Biochemist: The target is L-rhamnose mutarotase from Verminephrobacter eiseniae, with this sequence: MSTEKVAFRMFLIPGCAAEYQRRHAAIWPELSALLRAAGVSDYSIYLDQEHHVLFATLRRSRAHGMDALPAHPVMRRWWAHMADIMRYGTDGTPIVEPLPCMFHMD

The starting design is a 92-residue minibinder: NEEDEDRPDDVEAMSDVLDFAIEIPRSLLERLEREGLGSRELDEDFEEIAGDVQEAFAALAADPDSRELRRRFFRQFRRLFRFQERLLRILH

Structure prediction before any mutation:
Amino acid sequence: MSTEKVAFRMFLIPGCAAEYQRRHAAIWPELSALLRAAGVSDYSIYLDQEHHVLFATLRRSRAHGMDALPAHPVMRRWWAHMADIMRYGTDGTPIVEPLPCMFHMD
Amino acid sequence: NEEDEDRPDDVEAMSDVLDFAIEIPRSLLERLEREGLGSRELDEDFEEIAGDVQEAFAALAADPDSRELRRRFFRQFRRLFRFQERLLRILH
Repeated sequence: MSTEKVAFRMFLIPGCAAEYQRRHAAIWPELSALLRAAGVSDYSIYLDQEHHVLFATLRRSRAHGMDALPAHPVMRRWWAHMADIMRYGTDGTPIVEPLPCMFHMD
Repeated sequence: NEEDEDRPDDVEAMSDVLDFAIEIPRSLLERLEREGLGSRELDEDFEEIAGDVQEAFAALAADPDSRELRRRFFRQFRRLFRFQERLLRILH
């Protein structure tokens, strides 16, 4: 099975780290199922507390459906749910910046 | 949280997720067919797995508060994911 490792960053509103963690501990089962159906696995999000930057890594299948996620109703509702504690673009989705892989070792 | 206004209705949300999830292996099967890697066995397995998960969802939708039916549905949903992974192994 061929998967690729992806990294990106997002931006937390200062003071919201505990709430961010709490909401992800209570992640909707529907969202988890959607992400897995889209080919996402091994999804972790780390916080740079000093700069309020969230660093995410995940694996996705080569036939992934992640490009369809922005239009999916469950994904849109999750983004609306999170909007009060993250920086968002004018299109109502979180600001996401891809990060190139600089090194990988198995 | 009873007052989480943003959380979608459980049944309606899962219906949307199931529709999305079924289309992925269907698309992979079409690609396998175009590449000469398809088989009747794979098509029959898909129809069985998709039918089983849809049947489990129909039961859950008729009795959405049932924890047993929810567990049954997610068990069938995992079969669909495993089938998707199987198709991806053939394509690599």

Where do they meet?

Structural biologist: Mainly along a target helix that presents A33, L34, A37 and A38, a nonpolar patch bordered by charged E30 and R36, with H72, V74 and R77 nearby. The binder covers it with V17 and F20 from helix 2 and F77 and F81 from helix 4. All the structures and binding changes here are computed predictions, not measurements.

Biochemist: How does the binder variant A13N/F81M fare?

Structural biologist: It comes out far ahead of the start in the prediction and becomes the incumbent, the design on which further substitutions are made. In helix 2, N13 keeps alanine's contact with target E30, reaches V74 and hydrogen bonds to R77. Binder E12 and D16 also gain salt bridges to that arginine. In helix 4, M81 still lies against target R36 and A37 but gives up A33. The polar network around R77 is a plausible source of the gain, though neither substitution is tested alone.

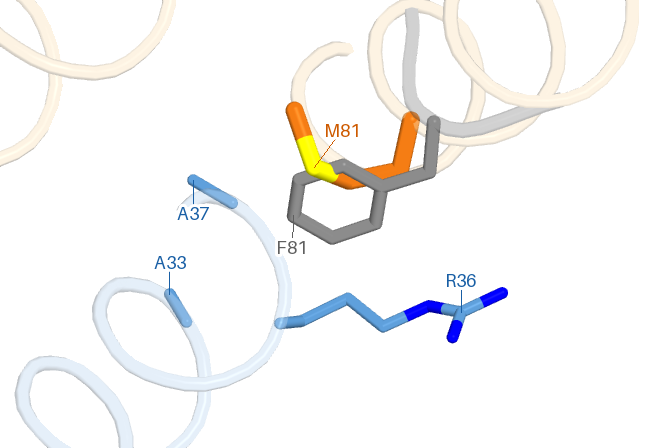
Binder F81M beside target A33, R36 and A37, with the old side chain gray, the new one orange and the target residues blue. Here and below, any dashes link polar atoms that lie close in one sampled model; the text counts only contacts that most of the models share.

Biochemist: What about M14Y, in helix 2?

Structural biologist: It scores level with the incumbent, so methionine stays. Either side chain rests against target E30. The binder's N-terminal end picks up contacts with target R22 and A26, while binder R7 loses its salt bridge to E30 and P8 leaves target W28. These shifts may offset one another.

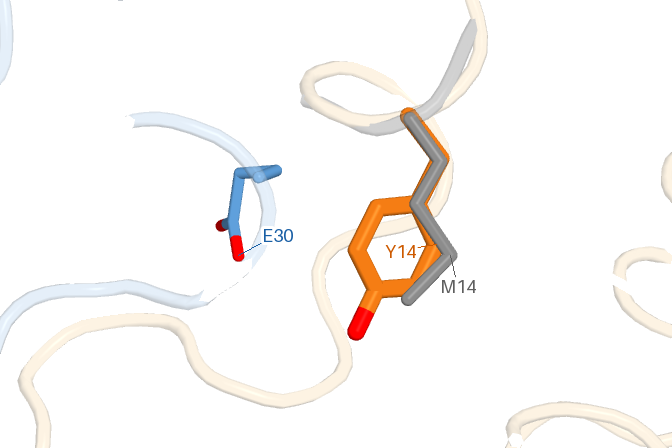
Binder M14Y next to target E30.

Biochemist: And I24F, farther along that helix?

Structural biologist: The modelled interaction gets stronger, and F24 is carried forward. Isoleucine only grazes target A37 and A38, whereas phenylalanine settles against H64 and G65 in a target loop. Binder L88 also gains contact with target S61. Glycine leaves its backbone accessible, so a flat ring with a longer reach probably suits this surface.

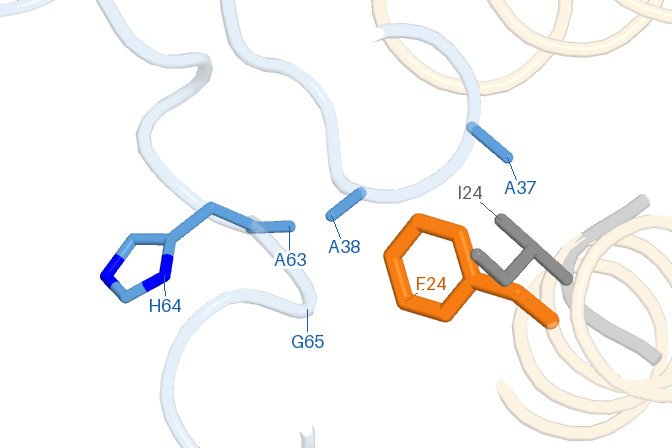
Binder I24F among target A37, A38, A63, H64 and G65.

Biochemist: What does F74I do in helix 4?

Structural biologist: Predicted binding hardly changes, and F74 remains. The ring brushes target P29 and A33, and isoleucine makes no lasting contact. Elsewhere, binder L88 meets target M1, and binder E5 pairs with target R22 but also nears the like-charged E19. Position 74 seems to add little to the interface.

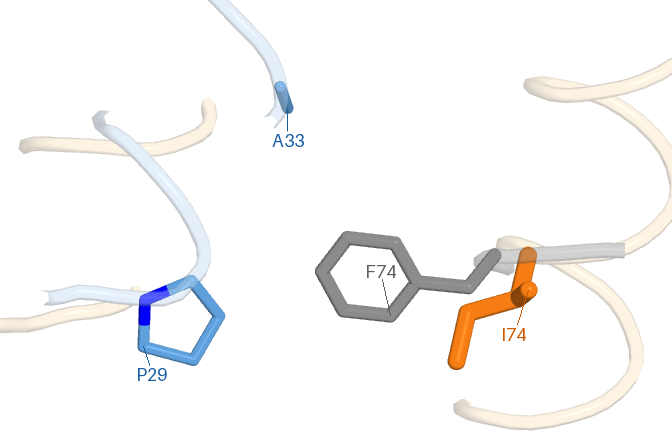
Binder F74I with target P29 and A33.

Biochemist: How does A21I/Q84K compare?

Structural biologist: It scores far below the incumbent and is dropped. Beforehand, A21 in helix 2 lightly touches target A37, and Q84 in helix 4 hydrogen bonds to that residue's backbone. The variant cannot be placed reliably on the target, so there are no new contacts to interpret. A branched isoleucine might crowd the space, or lysine might replace a well-placed amide with a partly buried charge. Either substitution could be responsible.

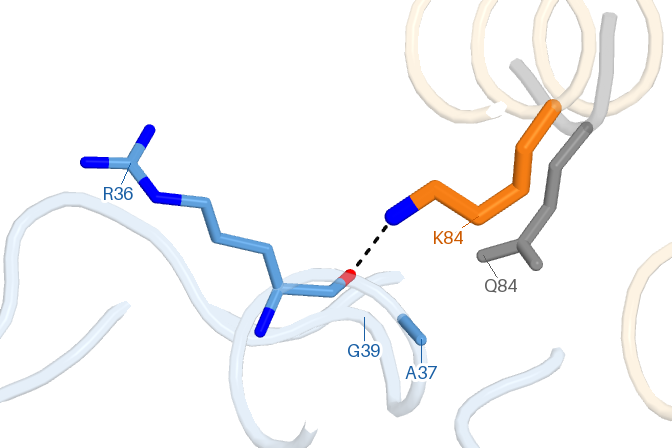
Binder Q84K near target R36, A37 and G39.

Biochemist: What happens with D16L/F24Y, both in helix 2?

Structural biologist: The prediction is essentially a tie, so neither is kept. L16 retains the backbone hydrogen bond to target H72 and the contact with P73, trading the R77 salt bridge for packing against V74. Y24 hydrogen bonds to the backbone of target A63 in place of phenylalanine's packing on H64 and G65. One position exchanges a polar contact for a nonpolar one and the other does the reverse, so both could be neutral or they could cancel.

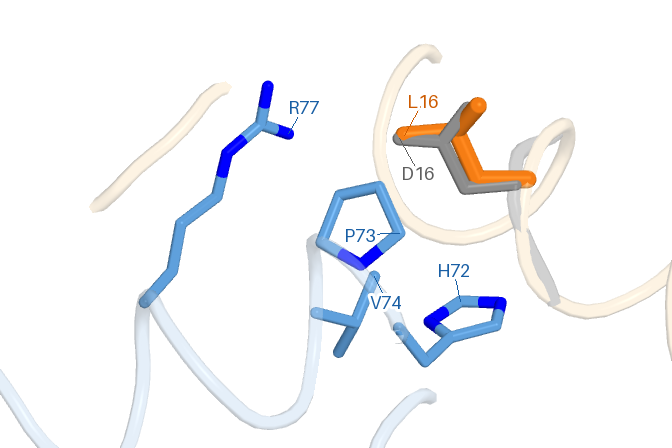
Binder D16L alongside target H72, P73, V74 and R77.

Biochemist: And D10N, in the loop before helix 2?

Structural biologist: This substitution is predicted to strengthen binding, and it joins the incumbent. Aspartate holds a negative charge close to target E30. Asparagine is similar in size but neutral, and only skims that glutamate. With no other contact gained, relief of charge repulsion is the likely explanation.

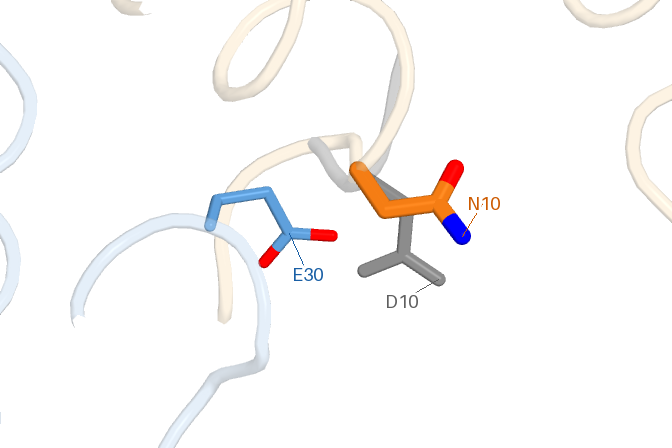
Binder D10N beside target E30.

Biochemist: What comes of R7K/D16E?

Structural biologist: It scores about the same, leaving the incumbent in place. E16 reproduces aspartate's contacts with target H72, P73 and R77. In the loop, K7 keeps the positive charge but loses arginine's contact with target W28 and its salt bridge to E30. Binder E12 also lets go of target R77, while binder E3 gains a salt bridge to target R22, which may compensate.

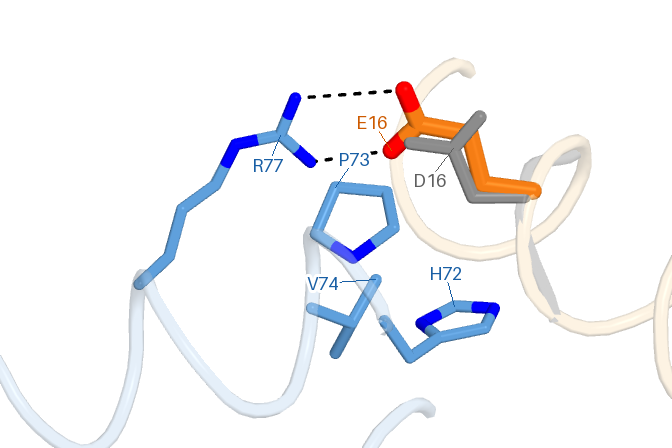
Binder D16E with target H72, P73, V74 and R77.

Biochemist: How about R31W, late in helix 2?

Structural biologist: The modelled interaction gets weaker, so R31 stays. Tryptophan lies against target A63, which arginine scarcely reaches, and binder H92 gains contacts with target S2 and R62. However, binder F24 loses target G65. The bulky indole may disturb the neighboring fit by more than its own packing is worth.

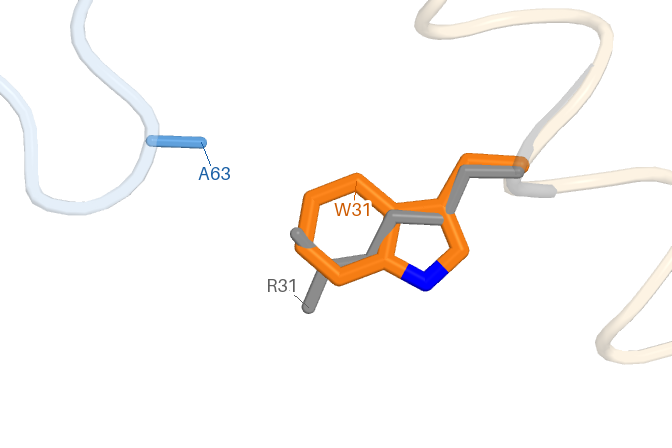
Binder R31W next to target A63.

Biochemist: What does the loop substitution P8E do?

Structural biologist: It comes out behind in the prediction and is set aside. Neither the incumbent's proline nor the glutamate holds a steady contact with the target, so direct contacts don't explain this. Binder R7 loses its salt bridge to target E30 and binder E12 its packing on target R77, although binder E85 pairs with target R36. Proline may help shape the loop, or another negative charge may be unwelcome in this region.

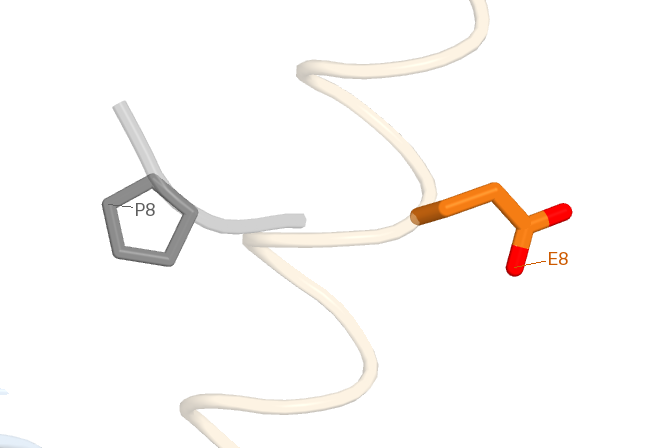
Binder P8E, with the old binder laid onto the new pose and no target residue close enough to draw.

Biochemist: And R7W/Q84W?

Structural biologist: That pair is predicted to weaken binding greatly, and the incumbent stands. R7 had contacted target W28 and E30, and Q84 had bonded to the backbone of target A37. With the tryptophans, no dependable binding arrangement emerges. Both variants that replace Q84 fall far behind, suggesting that its amide fits a restricted space, but each carries another substitution that could share the blame.

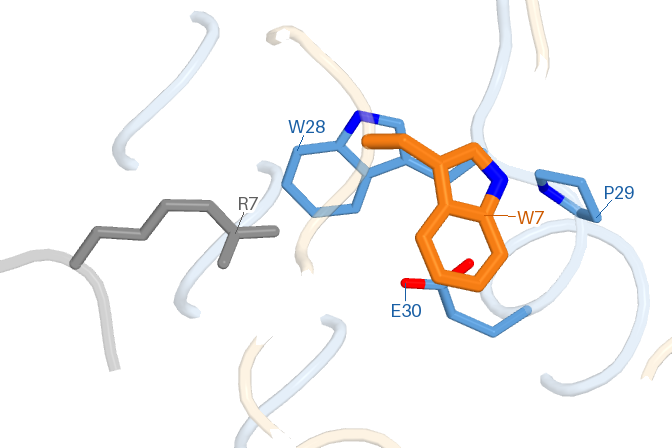
Binder R7W near target W28, P29 and E30, with the old binder laid onto the new pose.

Biochemist: Where does D9I/L88Q land?

Structural biologist: It scores above the incumbent and takes its place. In helix 4, L88 simply rests on target A63, whereas Q88 hydrogen bonds to the A63 backbone and to S61. In the loop, I9 brushes target P29 and E30, where aspartate had no stable contact. Binder R7 swaps its E30 salt bridge for a hydrogen bond to the target I27 backbone, binder N13 bonds to E30, and binder M14 reaches target A33. Satisfying polar groups and removing another acid from the loop could both help, but their effects can't be separated.

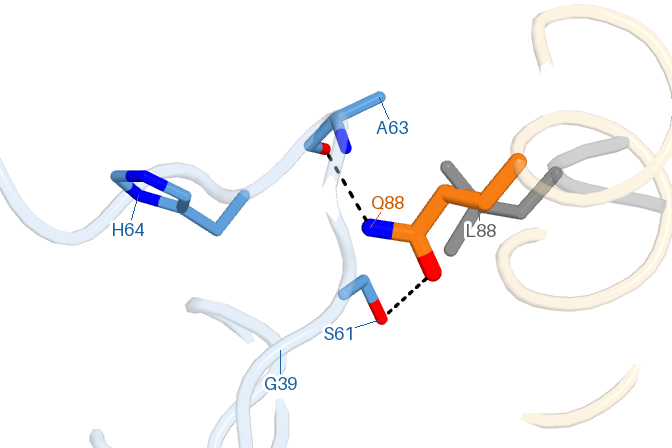
Binder L88Q among target G39, S61, A63 and H64.

Biochemist: What about H92Y, at the binder's C-terminus?

Structural biologist: Predicted binding is about unchanged, so it isn't adopted. Histidine only grazes target R62. Tyrosine lies against target S2, R62 and A63 and makes a backbone hydrogen bond to S2. Such contacts may be worth little when they involve chain ends, which are often mobile.

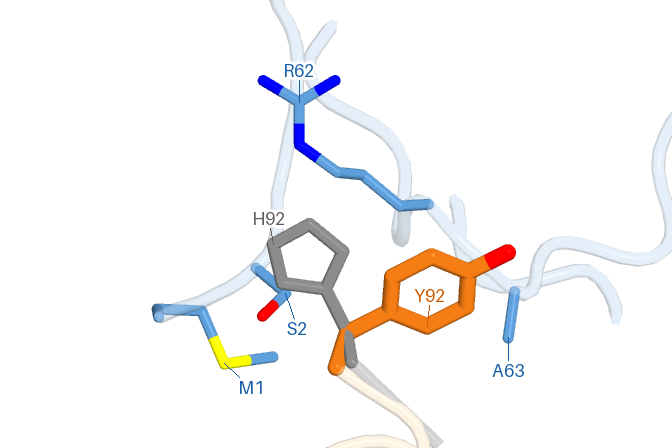
Binder H92Y with target M1, S2, R62 and A63.

Biochemist: And H92I?

Structural biologist: It ties with the incumbent in the prediction, and histidine stays. Isoleucine makes fuller contact with target R62 and adds S2, but nonpolar packing at this edge brings no evident advantage.

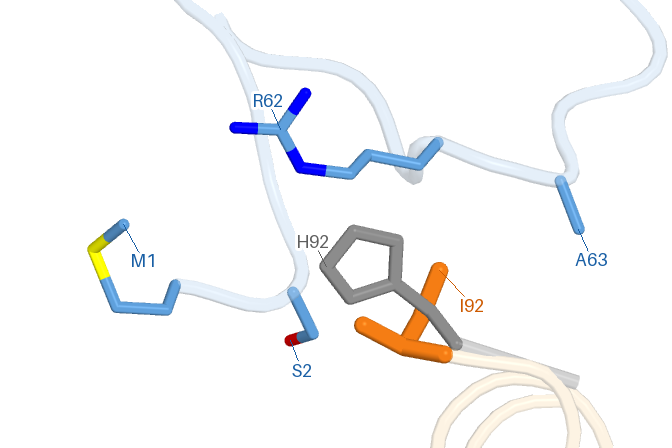
Binder H92I beside target M1, S2 and R62.

Biochemist: How does H92D fare?

Structural biologist: It too scores level and is not kept. Aspartate touches target M1 and S2 and hydrogen bonds to the S2 backbone, while binder Q88 loses its bond to target S61. Aromatic, aliphatic and acidic replacements all score alike, so position 92 appears tolerant.

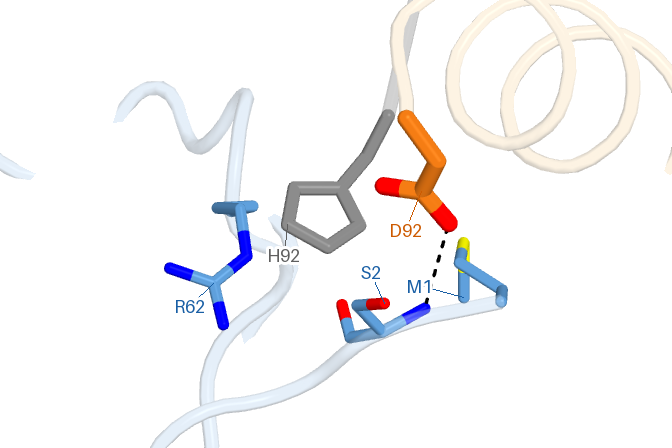
Binder H92D near target M1, S2 and R62.

Biochemist: What does E12I do in helix 2?

Structural biologist: The modelled interaction holds about steady, and E12 is retained. Isoleucine gives up the salt bridge to target R77 and barely reaches it, while binder H92 gains a hydrogen bond to the target M1 backbone. The bridge may be dispensable because binder N13 and D16 already engage that arginine.

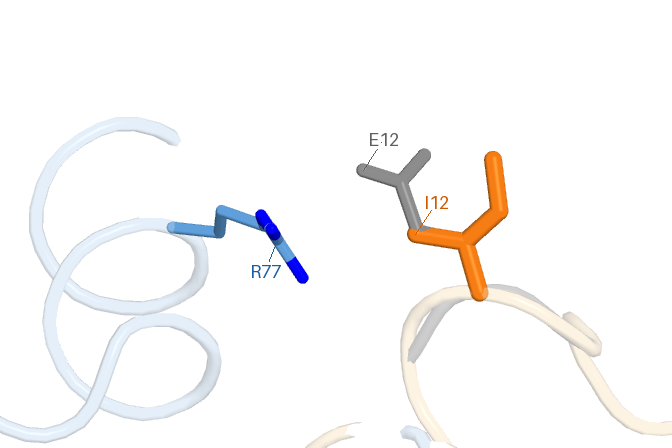
Binder E12I next to target R77.

Biochemist: Which design comes out best overall?

Structural biologist: The one carrying D9->I/D10->N/A13->N/I24->F/F81->M/L88->Q. It scores far above the start, and its interface is predicted with confidence. Its sequence is: NEEDEDRPINVENMSDVLDFAIEFPRSLLERLEREGLGSRELDEDFEEIAGDVQEAFAALAADPDSRELRRRFFRQFRRLMRFQERLQRILH

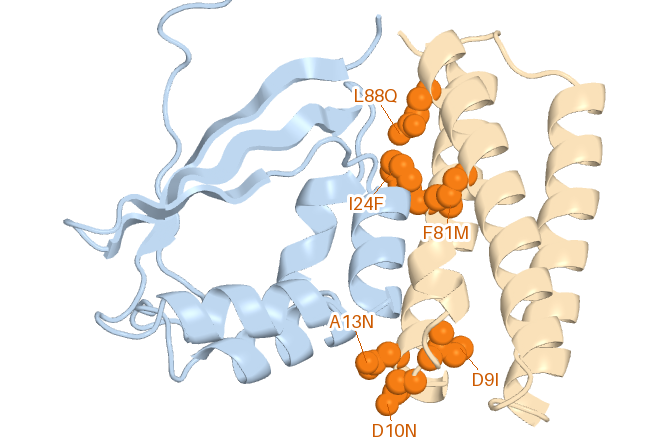
The whole final complex, with the target pale blue, the binder pale orange and the side chains that differ from the start as orange spheres.

Biochemist: So what does this target want from a binder?

Structural biologist: The predictions favor a nonpolar center with well-placed polar groups around it. Binder M14, V17, F20, F77 and M81 cover the target's alanine-rich helix, although V17, F20 and F77 are never varied. Phenylalanine at binder position 24 extends that cover to target H64 and G65, and neutral asparagine at 10 is preferred to an acid beside target E30. Each of those two preferences rests on a single substitution.

Paired substitutions point, less certainly, to amides at binder positions 13, 84 and 88: N13 for target E30 and R77, Q84 for the A37 backbone, and Q88 for S61 and the A63 backbone. Binder positions 12, 74 and 92 tolerate the replacements tried. The predictions argue against exchanging binder P8 for glutamate, placing tryptophan at 31 and, tentatively, adding bulk or charge at 21 and 84, where the binder lies close to target A37.